# Fitting a minibinder to ribosomal protein bS18

The binder covered a strongly basic face of the bacterial small ribosomal subunit protein bS18, where helices rich in arginine and lysine sit beside a loop with an accessible backbone. All structures and binding outcomes here were computed, and none was measured.

Target sequence: MQRRFRSRRKVCAFCQDPNKVIDYKDSQSLRRFISEKGKILPRRVTGSCAKHQREVTSAIKRARQIALLPYSAD

Starting 71-residue minibinder: SEEMDAIEEEAYDELEDLIENGESFETIRRAFRKFKKLLQKEMFDPLLDVFEDSYDLIFDANGDLIGMPPQ

Folding the sequences together gives this model.
């Protein structure tokens, strides 16, 4: 009868490394947070805490606006 | 604040669990509406953006769920 605890236990990379910053101009680092289709990945996949997921989402949207990252394909 | 951060964490976790467990549309809609009331706008709006992209959800202008793909 044990519920499997879903993988929310992933450690947020931004919490672990103070030198790792969220920067919308650094599109290569943001690509780890979008799928091959350009969709923002859920926290279960990225392991980000809610605060950093929020910041990453904002950075991705800004990067899309200046054409550094794609909008969702297809 | 620490309380708002905790509520935001719970929102992502609960909403992801409800969707991935195949809960009903109305259950998921009520959960989004619950967190719309509990979270600051600056926290809730980016949350909707994530769930729109990640799960193909559709929200109206008020931030209420109006569509989702079949489970």
């Amino acid at each position: 009868m044990q519920r499997r605890f879903r993988s929310r236990r992933k450690v947020c990379a931004f919490c672990q490394d103070p030198n790792k910053v969220i920067d919308y101009k650094d599109s290569q680092s943001l690509r780890r947070f979008i799928s091959e289709k350009g969709k923002i990945l859920p926290r279960r996949v990225t392991g980000s805490c809610a605060k950093h997921q929020r910041e990453v989402t904002s950075a991705i949207k800004r990067a899309r606006q200046i054409a550094l990252l794609p909008y969702s394909a297809d | 604040s620490e309380e708002m951060d905790a509520i935001e964490e719970e929102a992502y976790d609960e909403l992801e669990d409800l969707i991935e467990n195949g809960e009903s549309f109305e259950t998921i809609r009520r959960a989004f509406r619950k967190f719309k009331k509990l979270l600051q706008k600056e926290m809730f709006d980016p949350l909707l953006d994530v769930f729109e992209d990640s799960y193909d959800l559709i929200f109206d202008a008020n931030g209420d769920l109006i569509g989702m793909p079949p489970q």

The binder's helix 1 lay against target Arg43, Arg44, Ala50, Gln53 and Arg54. Its helix 3 met target Arg54, Thr57, Lys61 and Arg64, along with the loop from Lys39 to Pro42. Each mutant was built on and compared with the current lead, initially this starting design.

## Val50→Thr

Adding Val50→Thr to the binder was predicted to tighten binding. On helix 3, valine had simply rested against target Thr57. Threonine, similar in shape but carrying a hydroxyl, hydrogen-bonded to it, which probably suited this polar spot better. The mutant became the current lead.

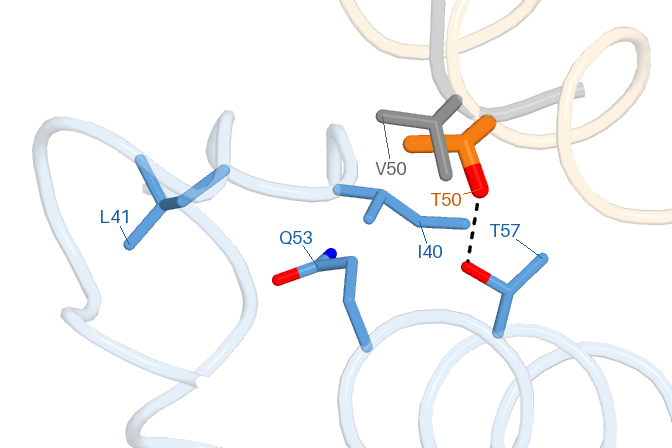
Val50→Thr, with the old side chain gray, the new one orange, and target Ile40, Leu41, Gln53 and Thr57 blue. Each close-up shows one of several predicted models, with close polar atoms joined by dashes; the text counts only contacts that most of the models share.

## Glu9→Gln + Asp53→Leu

The computed outcome of Glu9→Gln + Asp53→Leu was a large loss of binding. Binder Glu9 (helix 1) had formed a salt bridge with target Arg43, and Asp53 (helix 3) with target Arg64. Both had also hydrogen-bonded to the target backbone. With both charges gone, the binder could not be placed reliably, and either substitution could have been responsible.

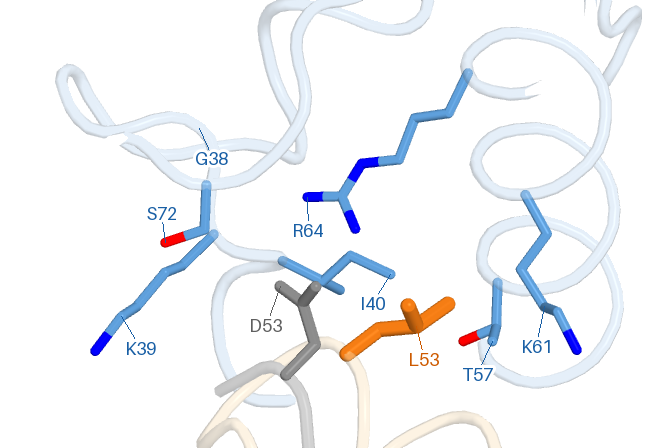
Asp53→Leu near target Lys39, Ile40 and Arg64.

## Asp56→Met

Asp56→Met was expected to weaken binding. In the loop after helix 3, the aspartate had paired with target Lys39, though it also sat near the like-charged target Asp74. Methionine only leaned against the lysine, suggesting that the salt bridge was worth more than any relief from repulsion.

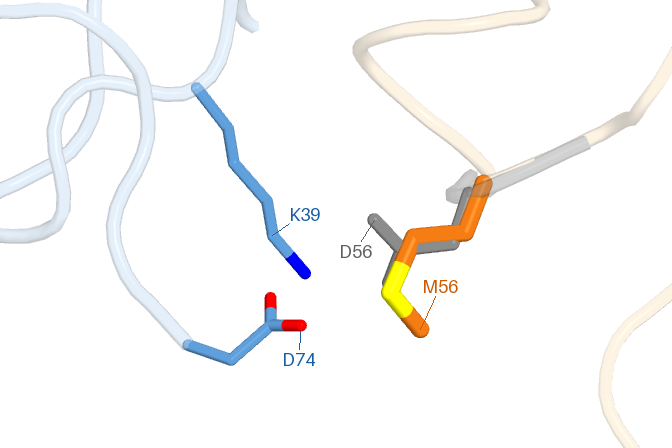
Asp56→Met with target Lys39 and Asp74.

## Glu8→Gln + Asp13→Tyr

Introduced into the current lead, Glu8→Gln + Asp13→Tyr produced a steep drop in predicted binding. These helix 1 acids had paired with target Arg54 and Arg43, respectively. No dependable bound arrangement emerged, so lost charge could not be separated from the bulk of tyrosine.

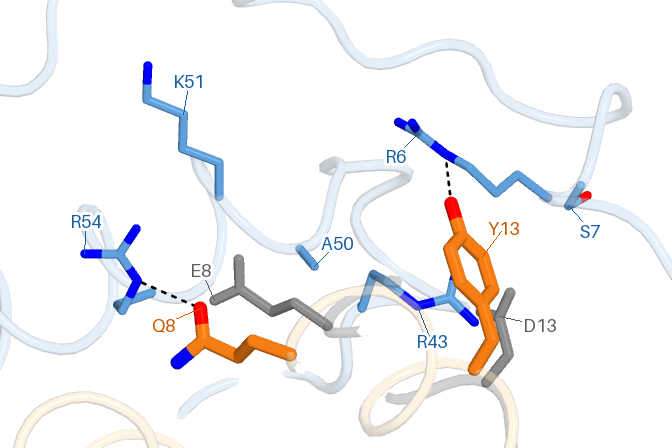
Glu8→Gln + Asp13→Tyr beside target Arg43, Ala50 and Arg54.

## Glu8→Thr + Glu9→His

The binder was changed by Glu8→Thr + Glu9→His, and modelled binding suffered badly. Both glutamates had touched target Ala50, with Glu8 bridging to target Arg54 and Glu9 to target Arg43. The binder's position became uncertain, plausibly because neither replacement offered the arginines a negative charge.

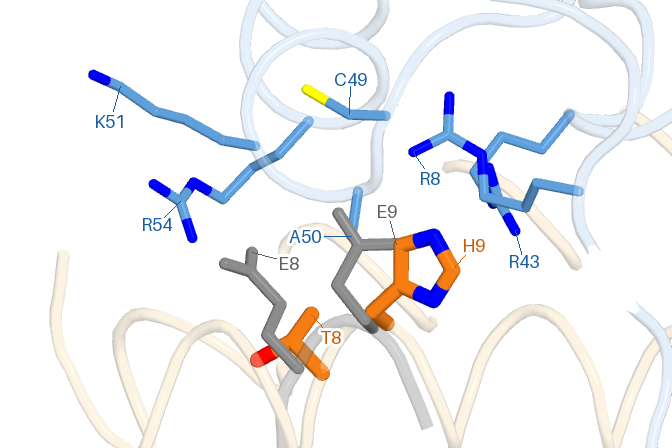
Glu8→Thr + Glu9→His near target Arg43, Ala50 and Arg54.

## Glu16→Arg

For Glu16→Arg, the predicted call was reduced binding. This helix 1 glutamate had hydrogen-bonded to the backbone of target Arg43 and Arg44 and formed a salt bridge with the latter. Arginine merely lay against Arg44, presumably bringing repulsion where there had been attraction.

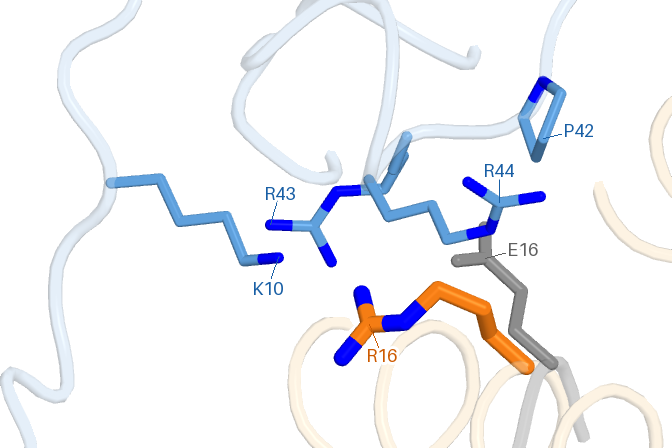
Glu16→Arg with target Pro42, Arg43 and Arg44.

## Glu9→Leu

Adding Glu9→Leu was predicted to make binding much weaker. Leucine still touched target Arg43 and Ala50, but could form neither the salt bridge to the arginine nor the hydrogen bond to the alanine's backbone. Filling the space was apparently no substitute for the carboxylate, which also fitted both earlier double mutants lacking Glu9.

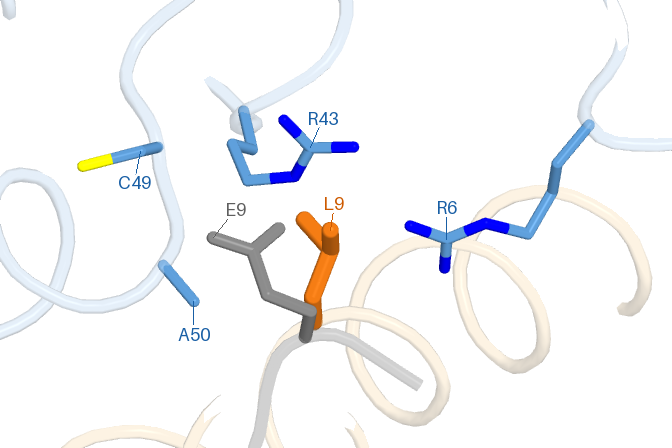
Glu9→Leu beside target Arg43, Cys49 and Ala50.

## Tyr12→Glu

The outcome of Tyr12→Glu was a large predicted loss of binding. From helix 1, the ring had nestled among target Arg43, Ala50 and Gln53. Glutamate left no trustworthy model of the complex. Even on this basic surface, extra negative charge seemed unable to replace broad aromatic contact.

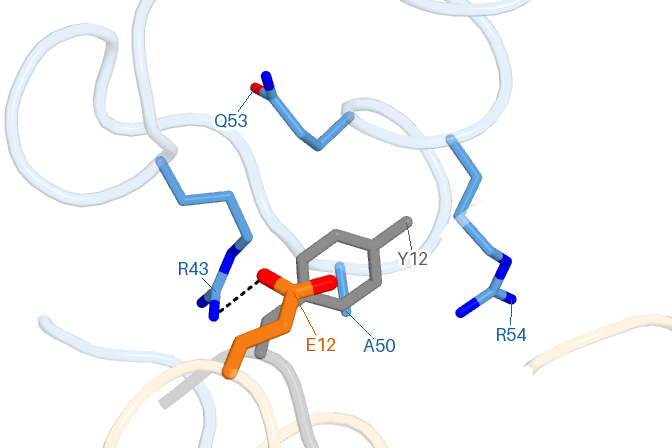
Tyr12→Glu among target Arg43, Ala50, Gln53 and Arg54.

## Pro46→Thr

Pro46→Thr was expected to leave binding about unchanged. On helix 3, threonine kept proline's contact with target Arg54 and also reached target Thr57. Elsewhere, binder Met43 gained contact with target Arg54, while binder Asp17 lost its salt bridge to target Arg44 and binder Tyr55 left target Pro42. These shifts may have cancelled out, and the substitution was not kept.

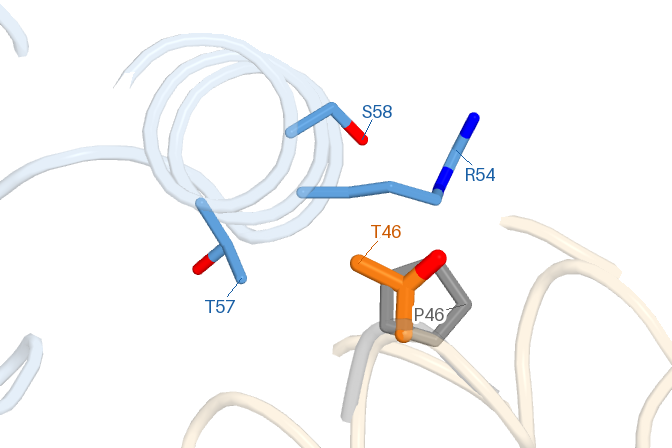
Pro46→Thr with target Arg54, Thr57 and Ser58.

## Glu16→Trp + Ser54→Phe

In the current lead, Glu16→Trp + Ser54→Phe produced a sharp fall in computed binding. Binder Glu16 had engaged target Arg43 and Arg44, while Ser54 on helix 3 had hydrogen-bonded to the backbone of target Ile40. Large rings may have crowded these polar sites, but the complex was too uncertain to tell.

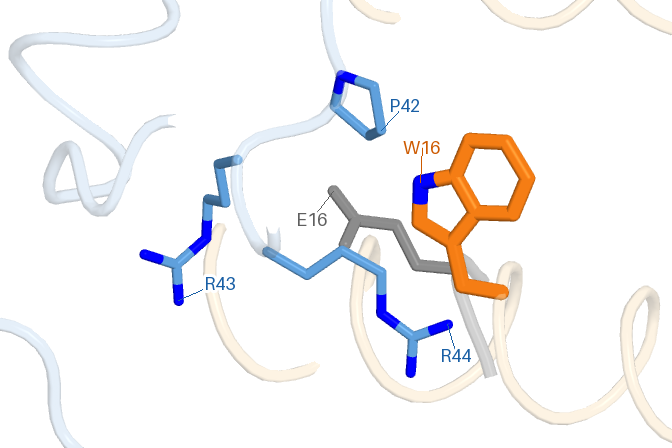
Glu16→Trp laid onto the earlier design's pose, near target Pro42, Arg43 and Arg44.

## Asp53→Tyr + Ser54→Leu

The binder received Asp53→Tyr + Ser54→Leu, and severe impairment of binding was predicted. Both original residues had hydrogen-bonded to the backbone of target Ile40, and the aspartate had paired with target Arg64. No convincing placement was found, perhaps because bulky, uncharged side chains matched the target loop poorly.

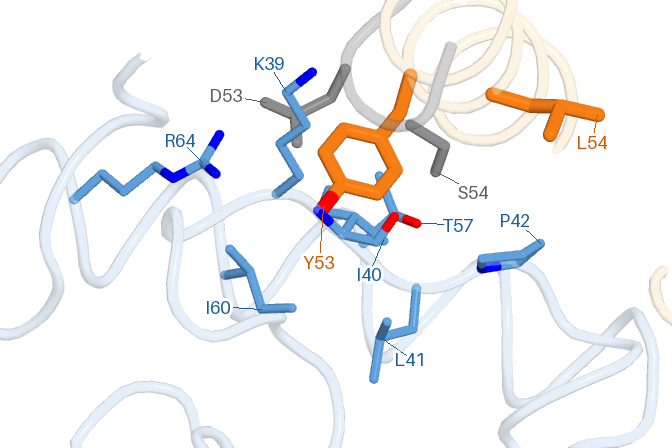
Asp53→Tyr + Ser54→Leu overlaid on the earlier design's pose, with target Ile40, Pro42 and Arg64.

## Asp53→Glu

The prediction for Asp53→Glu was greatly enhanced binding. Glutamate kept the same partners, touching target Ile40, bonding to its backbone and pairing with target Arg64, so the local contacts did not explain the gain. The extra methylene may have let the binder settle better: binder Glu8 and Met43 now rested against target Arg54, and binder Glu16 traded its backbone hydrogen bonds for a salt bridge to target Arg43. This became the current lead.

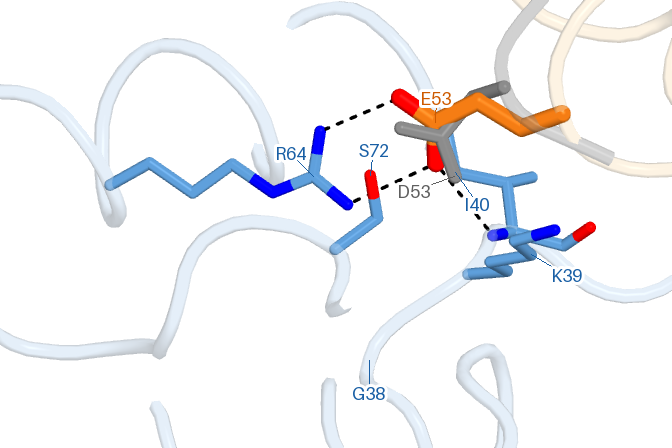
Asp53→Glu beside target Lys39, Ile40 and Arg64.

## Pro46→Val + Glu53→Asp

Adding Pro46→Val + Glu53→Asp was predicted to make binding far weaker. Valine added contact with target Thr57 and aspartate kept glutamate's partners, but binder Glu16 lost its bridge to target Arg43. Undoing the previous gain was the likeliest cause, though valine was never tested alone.

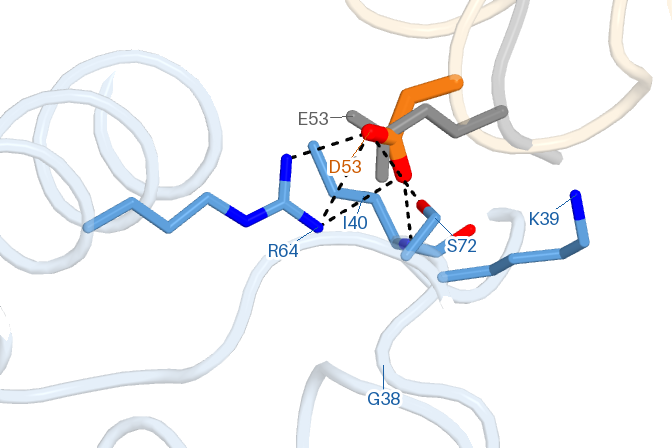
Glu53→Asp beside target Lys39, Ile40 and Arg64.

## Glu20→Pro + Asp49→Glu

The modelled outcome of Glu20→Pro + Asp49→Glu was a large loss of binding. Position 49 on helix 3 kept its salt bridge with target Lys61, whereas position 20 lost its bridge with target Arg44. Proline might also have distorted helix 1, but neither substitution was isolated.

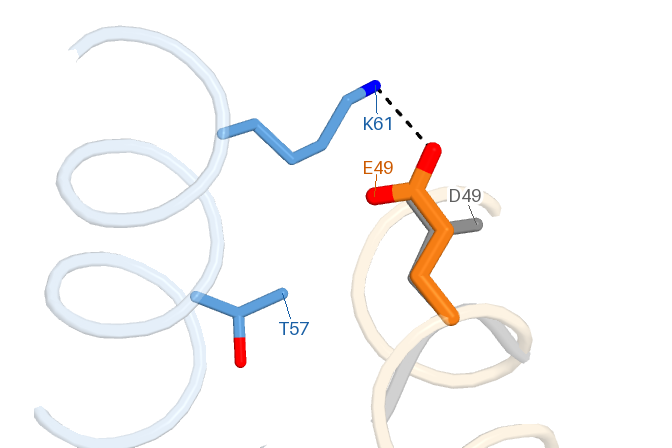
Asp49→Glu with target Thr57 and Lys61.

## Asp5→Glu + Tyr12→Ala

Asp5→Glu + Tyr12→Ala was expected to weaken binding greatly. Position 5 on helix 1 went from grazing target Arg54 to pairing with target Lys51, while alanine hardly reached target Arg43 and Ala50. Loss of the ring was the probable cause, in line with Tyr12→Glu, although the two effects were not separated.

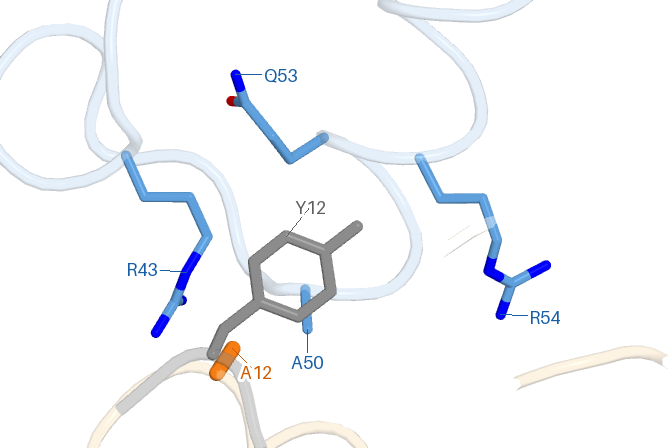
Tyr12→Ala among target Arg43, Ala50, Gln53 and Arg54.

## Asp13→Asn + Pro46→Thr

Introduced together, Asp13→Asn + Pro46→Thr produced a gain in predicted binding. Asparagine replaced the salt bridge to target Arg43 with a hydrogen bond, and threonine again touched target Arg54 and Thr57. Binder Asp5 also gained a bridge to target Arg54, and binder Glu53 reached target Lys39. Threonine alone had been neutral in an earlier lead, so the gain could have come from asparagine, the pairing or the new background. Both were carried forward.

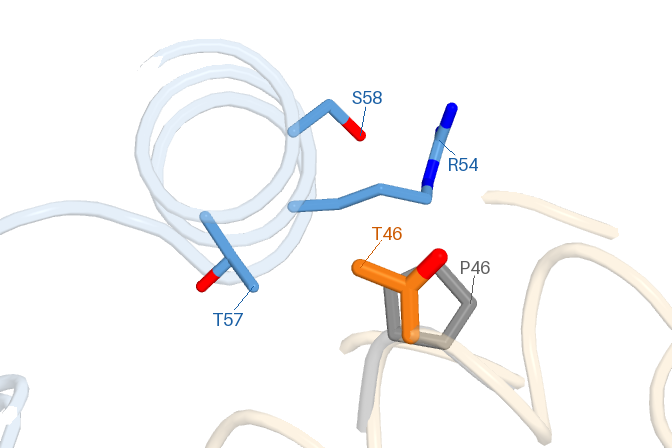
Pro46→Thr near target Arg54, Thr57 and Ser58.

## Glu53→Thr

The binder was changed by Glu53→Thr, and computed binding fell steeply. Threonine still touched target Ile40 and bonded to its backbone, but no longer engaged target Arg64 or Lys39. Binder Ser54 also lost its hydrogen bonds to target Ile40 and Leu41, suggesting that the long acid had helped hold this stretch against the loop.

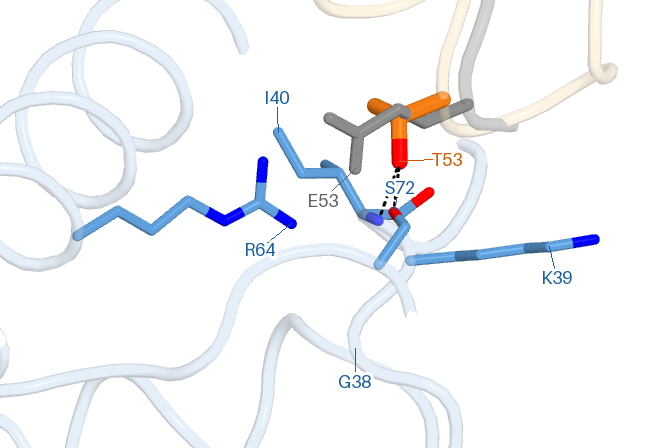
Glu53→Thr with target Lys39, Ile40 and Arg64.

## Asp49→Lys + Glu53→Ala

For Asp49→Lys + Glu53→Ala, the predicted call was sharply reduced binding. These acids had paired with target Lys61 and Arg64, respectively, and the mutant had no well-defined position on the target. Lysine facing lysine, the loss of the glutamate, or both could explain that.

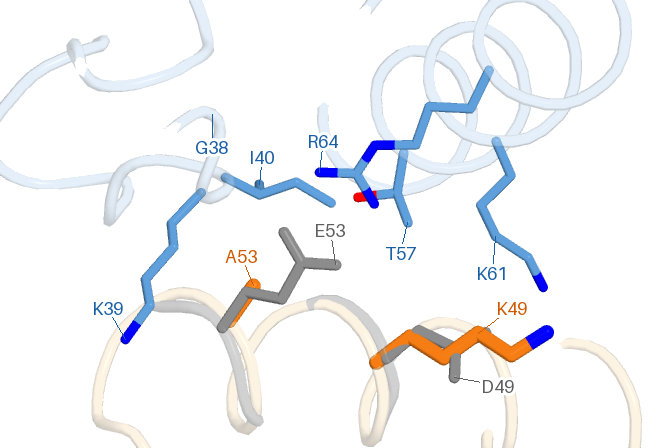
Asp49→Lys + Glu53→Ala laid onto the earlier design's pose, near target Ile40, Lys61 and Arg64.

## The resulting design

The best design overall carried Asp13→Asn + Pro46→Thr + Val50→Thr + Asp53→Glu. It was predicted to bind far better than the start, with a confidently modelled interface.

Final sequence: SEEMDAIEEEAYNELEDLIENGESFETIRRAFRKFKKLLQKEMFDTLLDTFEESYDLIFDANGDLIGMPPQ

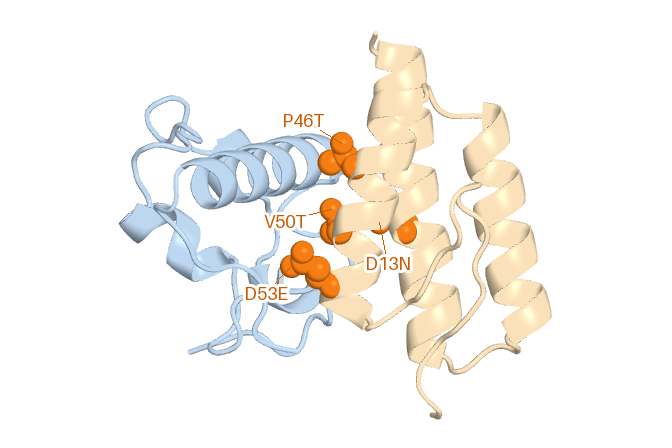
The final complex, with the target pale blue, the binder pale orange and side chains differing from the start as orange spheres.

## What this target wants from a binder

The predictions favored well-placed acids around an aromatic anchor. On helix 1, that meant Glu9 for target Arg43 and the Ala50 backbone, Glu16 near target Arg43 and Arg44, and the Tyr12 ring against target Arg43, Ala50 and Gln53. Position 13 accepted neutral asparagine.

On helix 3 and the following loop, they favored glutamate over aspartate or threonine at 53, facing target Ile40 and Arg64, along with Thr50 for target Thr57 and Asp56 for target Lys39. Position 46 accepted proline or threonine. Binder Glu8, Glu20, Asp49 and the small Ser54 also looked worth keeping, though they were changed only in double mutants.

The predictions disfavored replacing the key acids with hydrophobic or basic residues, removing the ring at 12 and shortening the side chain at 53.